The surface this binder covers is formed mainly by two helical stretches of its target, a PD-(D/E)XK nuclease domain-containing protein from the Terrabacteria group. It mixes hydrophobic side chains with polar and charged ones. All structures and binding effects described here come from computational prediction, not from experiment.

Target sequence: MTPGARANQAGKILESNVDAVLTAYEYFQIGSHITKEYLLNASLLNKRYGKQVGIGNGIYNTALKVDFYVMGIPTIPAGLIIECKWQESGGSVDEKFPYLNLNIQGYYPAPTIVVIGGEGMRGGAIDWLKQQVKHNHNLIAVYTLDRFIAWANKNF

Starting binder, a 63-residue minibinder: QSEKRRRRREVLGRIGEATERGDLKKAKEEAEEGLKEFGDTDPALARVLKLLIVLYEDEIAEQ

The binder meets the target with helices 1 and 3. On helix 1, R9 and L12 lie against target Y25, with L12 also reaching target I149, and T19 rests on target D146 and R147. Binder R9 and E20 form salt bridges with target E26 and K154, respectively. On helix 3, V48 meets target N17, while L51, L52 and Y56 cover the patch around target L145 and D146. Each step makes one or more swaps in the best design so far and is judged against it.

## Step 1: G13S+R47Q

G13S+R47Q is computed to be neutral. On helix 1, serine adds a hydrogen bond to target N153, which the glycine only grazed. On helix 3, glutamine remains as loosely engaged near target S16 and N17 as the arginine was. The added bond brings no net gain in this pair, and the starting design stays.

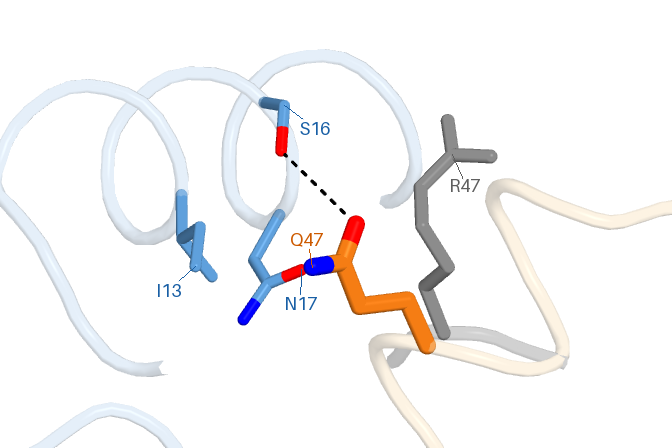
R47Q near target I13, S16 and N17, with the old side chain in gray, the new one in orange and target residues in blue. Only one of the repeated predictions is pictured each time, with dashes for its possible hydrogen bonds; the text follows the consensus of the predictions, so the two can differ.

## Step 2: G16L

G16L is computed to be strongly unfavorable. Binder G16, on helix 1, lies just within reach of target I149 and A150, and with leucine there the model cannot place the binder reliably. The helices probably approach too closely here to admit a large, branched side chain.

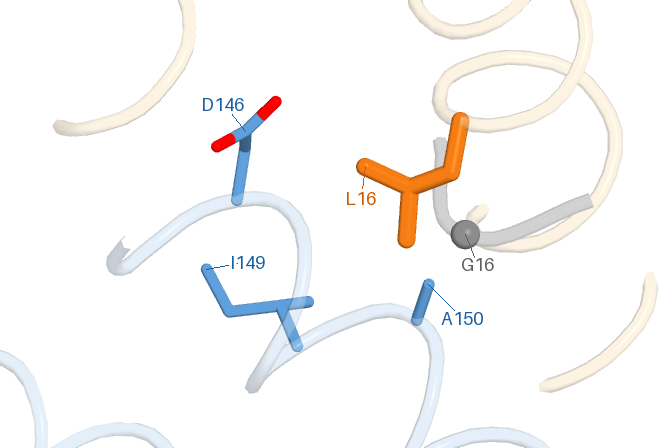
G16L beside target D146, I149 and A150.

## Step 3: L55I

L55I is computed to be strongly favorable and gives the best design so far. The helix 3 leucine only brushed target L145 and D146, whereas isoleucine sits firmly against D146. Elsewhere, the backbone of binder G13 gains a hydrogen bond to target N153. Isoleucine is the same size as leucine but branches nearer the backbone, a shape that may let both helices seat better.

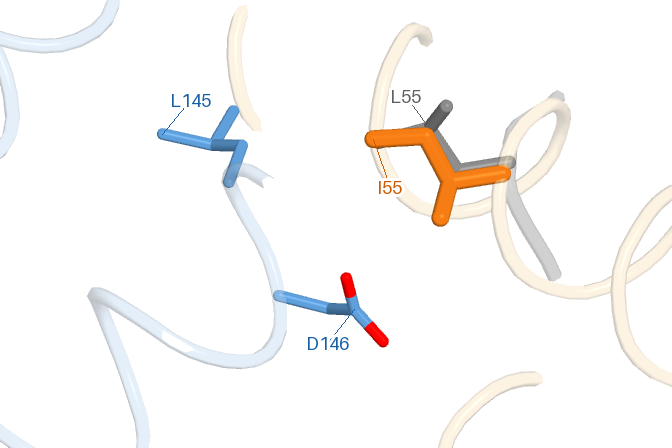
L55I beside target L145 and D146.

## Step 4: L12W+E62Y

The pair L12W+E62Y is computed to be highly unfavorable, leaving no dependable model of the complex. Binder L12 had nestled against target Y25 and I149, and binder E62, on helix 3, had formed a salt bridge with target R122. Tryptophan may crowd the first site and tyrosine removes the charge from the second, so either could be responsible.

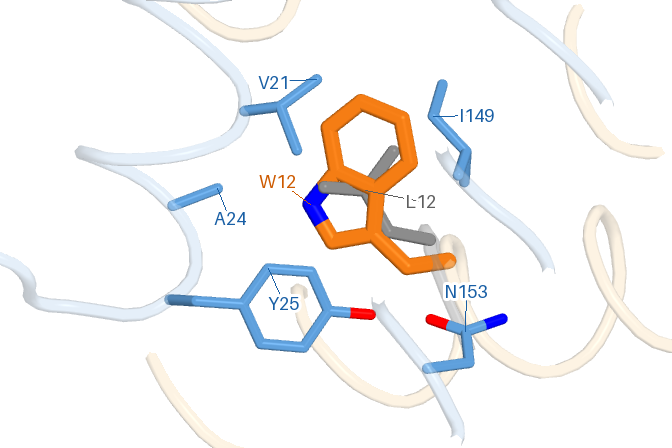
L12W among target V21, A24, Y25, I149 and N153.

## Step 5: R9K

R9K is computed to make little difference. Like arginine, lysine lies along target Y25 and forms a salt bridge with target E26, against which it also packs. Both side chains offer a long stalk for the aromatic ring and a positive tip for the acid, which likely explains the tie. Arginine is retained.

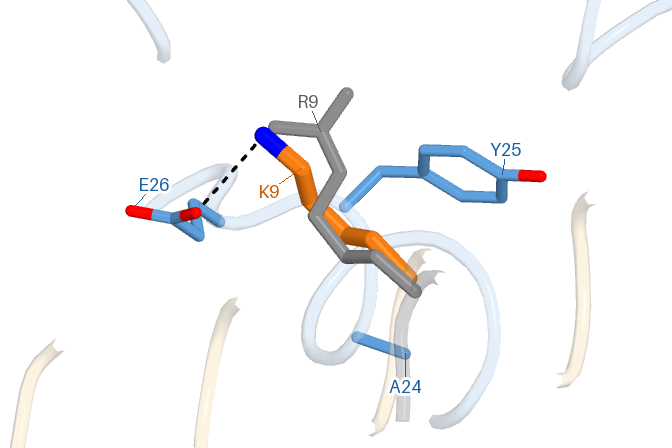
R9K beside target A24, Y25 and E26.

## Step 6: R8L

R8L is computed to be unfavorable. The helix 1 arginine makes only glancing contact with target T23, and leucine has no consistent partner. So small a change in contacts does not explain the result, though a hydrophobic side chain may be poorly suited to this edge position.

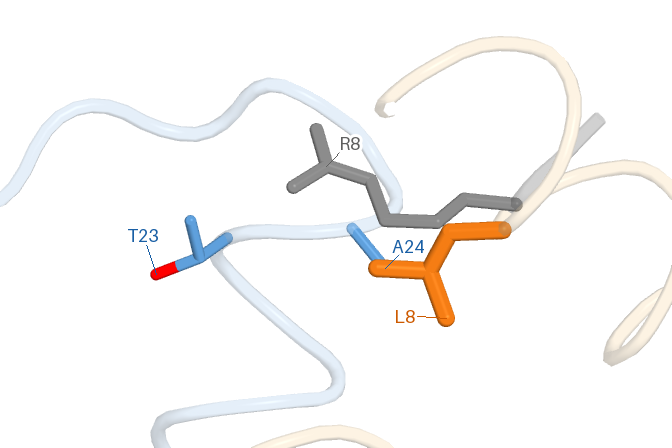
R8L near target T23 and A24.

## Step 7: A44M+E62Q

Together, A44M+E62Q are computed to be unfavorable. On helix 3, methionine settles onto target A20, which the alanine scarcely reached. Glutamine at binder position 62, however, loses the salt bridge to target R122 and finds no lasting replacement. The lost charge pair may outweigh the added packing, but the two effects cannot be separated.

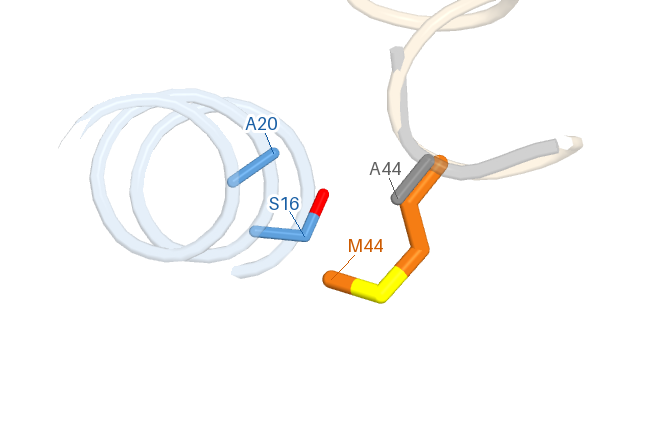
A44M near target S16 and A20.

## Step 8: E20I

On its own, E20I is computed to be strongly unfavorable. The glutamate both lay against target K154 and paired with its charge, while isoleucine holds no stable contact. Binder G13 also loses its hydrogen bond to target N153, and binder T19 leaves target A150, although binder R8 now rests on target A24. The acid appears to help hold helix 1 in position.

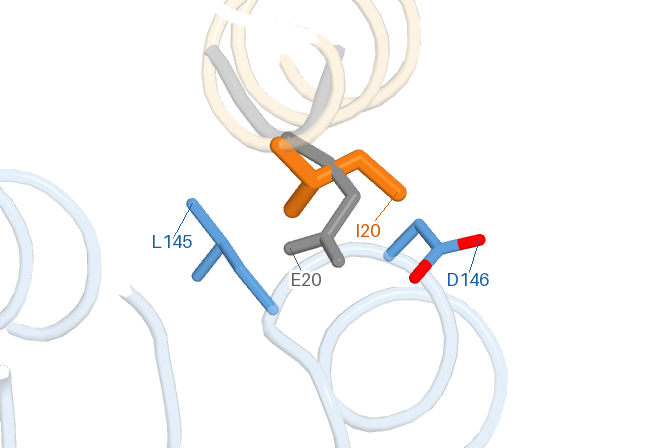
E20I with target L145 and D146, the old binder laid onto the new pose.

## Step 9: R9M+E20Q

R9M+E20Q is computed to be very unfavorable, with no binding arrangement predicted confidently. Methionine and glutamine roughly preserve the lengths of the side chains they replace, but neither is charged. Helix 1 thus gives up the means to form salt bridges with target E26 and K154, suggesting that shape alone is not enough for this pair of positions.

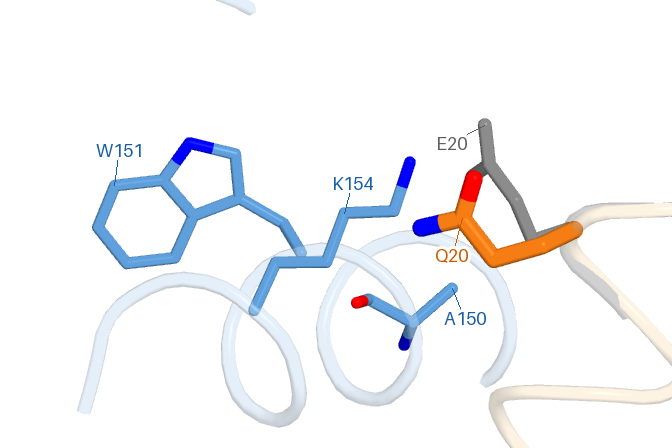
E20Q near target A150, W151 and K154, the variant laid onto the earlier design's pose.

## Step 10: R9N+R47Y

For R9N+R47Y, the effect is computed to be strongly unfavorable, and the binder's placement becomes uncertain. Asparagine lacks the reach and charge with which binder R9 engaged target Y25 and E26. Tyrosine puts a rigid ring where binder R47 skimmed target S16 and N17. Either change, or both, could disturb the fit.

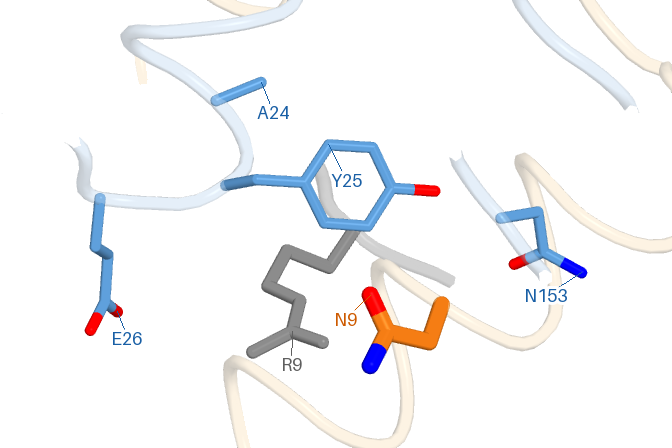
R9N near target A24, Y25, E26 and N153.

## Step 11: T19Y+E62Q

T19Y+E62Q is computed to be sharply unfavorable and yields no trustworthy pose. Binder T19 had fitted against target D146, R147 and A150, where tyrosine may be too bulky. Glutamine again removes the charge that paired binder position 62 with target R122, so the ring cannot take the blame alone.

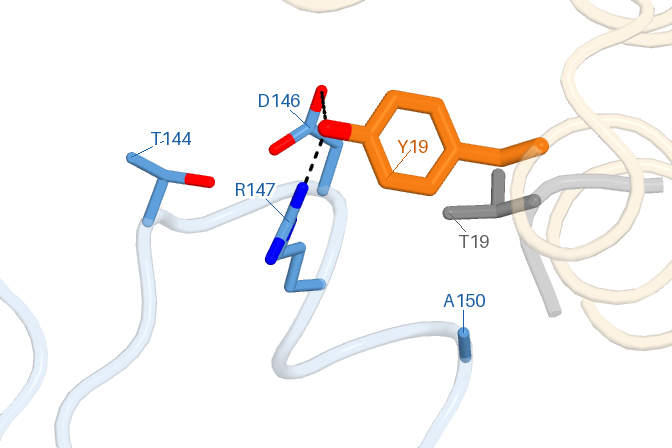
T19Y beside target T144, D146, R147 and A150.

## Step 12: E20N+E59D

The combination E20N+E59D is computed to be strongly unfavorable. The binder adopts a different pose, in which its N20 lies against target G118 and hydrogen bonds to that backbone instead of pairing with target K154. Binder E59, on helix 3, had sat near the like charge of target D146, while its replacement grazes target I13. These new contacts probably reflect a displaced binder more than a good local fit.

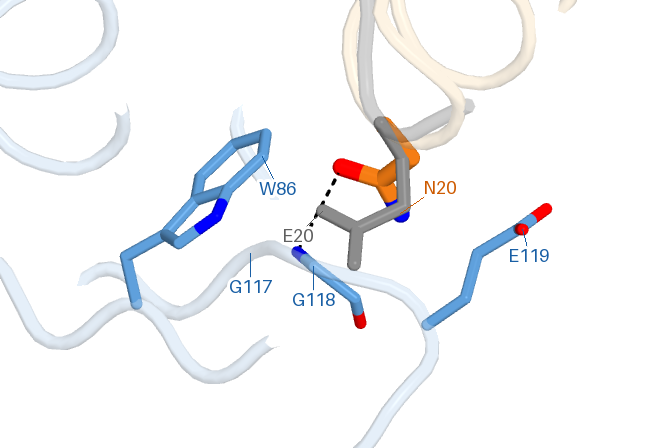
E20N near target W86, G117, G118 and E119, the old binder laid onto the new pose.

## Step 13: L12F+E59K

L12F+E59K is computed to be unfavorable. Phenylalanine keeps the leucine's contacts with target Y25 and I149 and extends to target V21 and A24. Lysine replaces the like-charge encounter at target D146 with a salt bridge, and hydrogen bonds to target T144. These apparent gains do not account for the outcome, a reminder that more contacts need not mean stronger predicted binding.

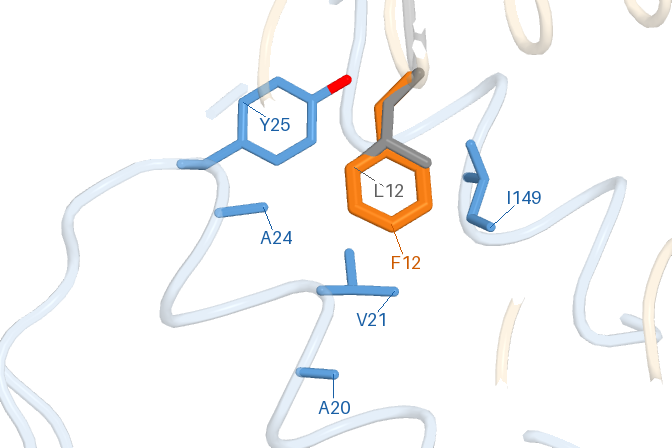
L12F among target A20, V21, A24, Y25 and I149.

## Step 14: V48P+E62S

V48P+E62S is computed to be markedly unfavorable. Valine lay against target N17 and V21, whereas proline meets N17 and A20. Serine only brushes target R122, whose salt bridge passes to binder D58, and binder R8 gains contact with target A24. Proline lacks the backbone NH used in helical hydrogen bonding and may distort helix 3, although the serine could also contribute.

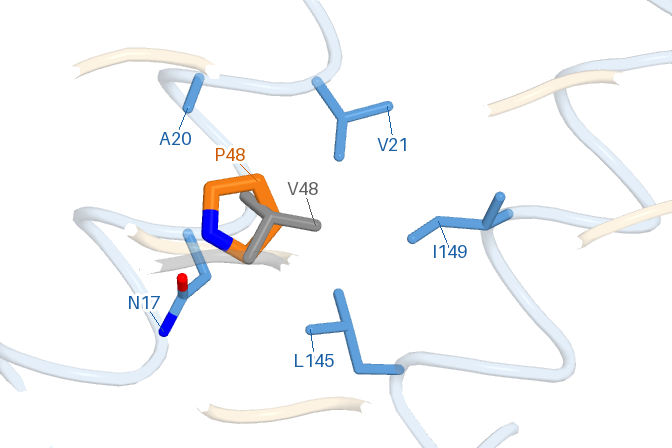
V48P among target N17, A20, V21, L145 and I149.

## Step 15: G16A+E20D

G16A+E20D is computed to be favorable, and both swaps join L55I in the best design so far. Alanine fits against target I149, A150 and N153, which glycine only approached. The shorter aspartate gives up packing on target K154 but keeps the salt bridge, while binder G13 loses its backbone hydrogen bond to target N153. A methyl group plausibly fills a gap too small for leucine, though neither swap is tested alone.

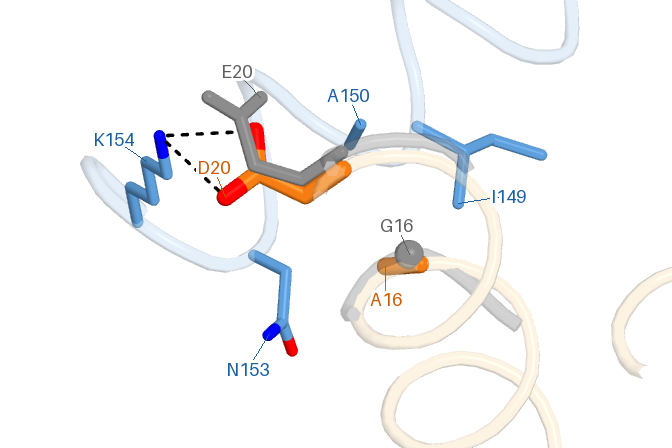
G16A+E20D beside target I149, A150, N153 and K154.

## Step 16: A44R+R47S

The double swap A44R+R47S is computed to be favorable and is carried forward. Where alanine hardly met target A20, arginine lies across target A20 and D19 and forms a salt bridge with the latter. Serine replaces the loose contacts of binder R47 with a hydrogen bond to target N17. This part of helix 3 now seems better matched to the polar groups opposite, and the credit belongs to the pair.

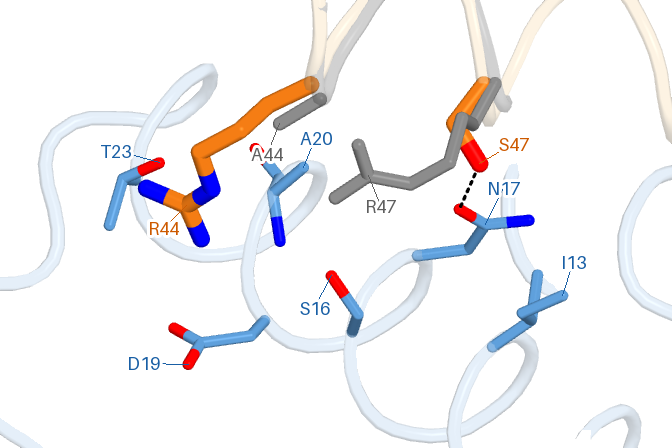
A44R+R47S facing target I13, S16, N17, D19, A20 and T23.

## Step 17: R9K+G13Q

R9K+G13Q is computed to be roughly neutral, so the best design so far stands. Glutamine rests on target Y25 and N153, which glycine only skimmed. Lysine stays on Y25 but this time forms no salt bridge with target E26. Binder A16 also loses its packing on target A150, as does binder V48 on target V21. The gains and losses may simply cancel.

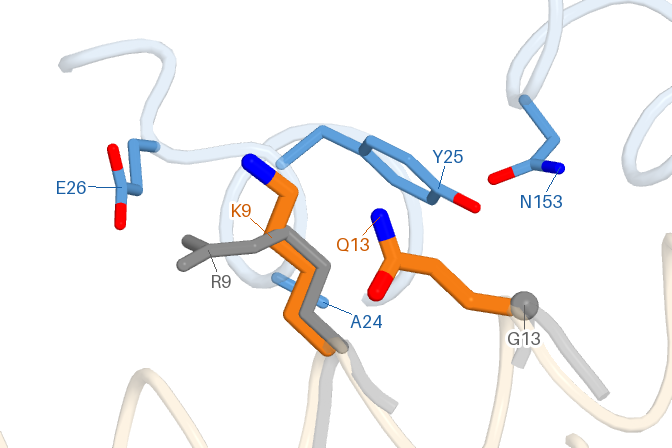
R9K+G13Q beside target A24, Y25, E26 and N153.

## Step 18: R9V

R9V is computed to be unfavorable. Valine still contacts target Y25, but the salt bridge to target E26 disappears and the binder shifts to another pose. Since lysine is tolerated here, even in a variant without that bridge, the likely preference is for length and positive charge in general.

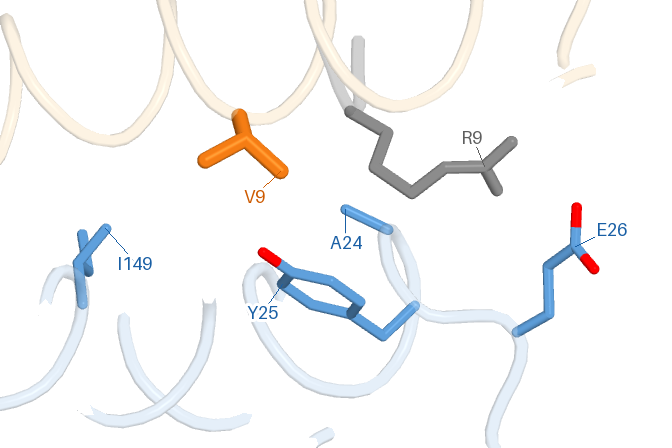
R9V near target A24, Y25, E26 and I149.

## Step 19: R9K+T19V

R9K+T19V is computed to be strongly unfavorable. Lysine keeps target Y25 but misses the salt bridge to target E26. Valine trades threonine's light contacts with target D146 and A150 for a light one with target R147, and binder I55 loses its packing on target L145. R9K alone was neutral in an earlier design, so suspicion falls on the loss of threonine's hydroxyl beside charged residues, although T19V is not isolated.

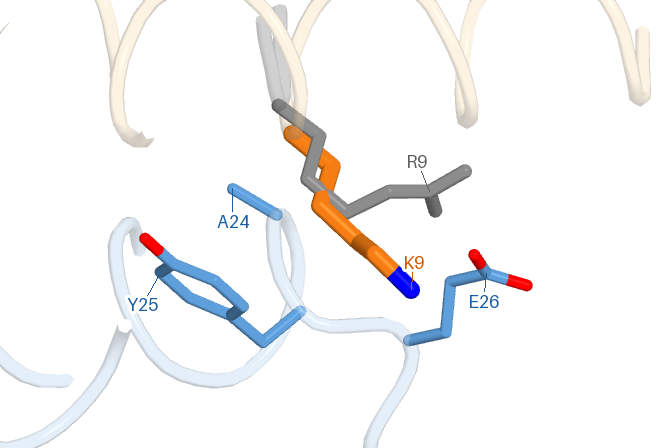
R9K beside target A24, Y25 and E26.

## What this target wants

The best design overall carries G16A, E20D, A44R, R47S and L55I. Its interface is modelled with confidence, and its predicted binding is far better than that of the start.

Final binder: QSEKRRRRREVLGRIAEATDRGDLKKAKEEAEEGLKEFGDTDPRLASVLKLLIVIYEDEIAEQ

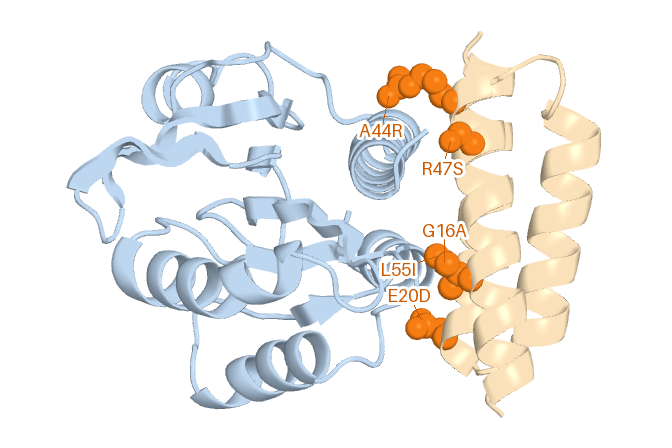
The final complex, with the target in pale blue, the binder in pale orange and the side chains that differ from the start as orange spheres.

The predictions favor a closely fitted, mostly aliphatic center. Binder L12, V48, L51, L52 and I55 together cover target V21, Y25, W86, L145 and I149, with L52, I55 and Y56 also lying against target D146. Isoleucine at binder position 55 is the clearest single gain, and position 16 appears to have room for alanine but not leucine.

Around that center, the predictions favor complementary polar groups: a long, basic residue at binder position 9 near target Y25 and E26, an acid at 20 for target K154, and, as a pair, arginine at 44 for target D19 and serine at 47 for target N17. Binder R8 and T19 are best retained, as is E62 opposite target R122, though swaps at 19 and 62 come only in combinations.

The predictions weigh against bulk at binder position 16 and uncharged side chains at 9 and 20. Less certainly, because other swaps accompany them, they also disfavor aromatic rings at 12 and 19 and proline at 48.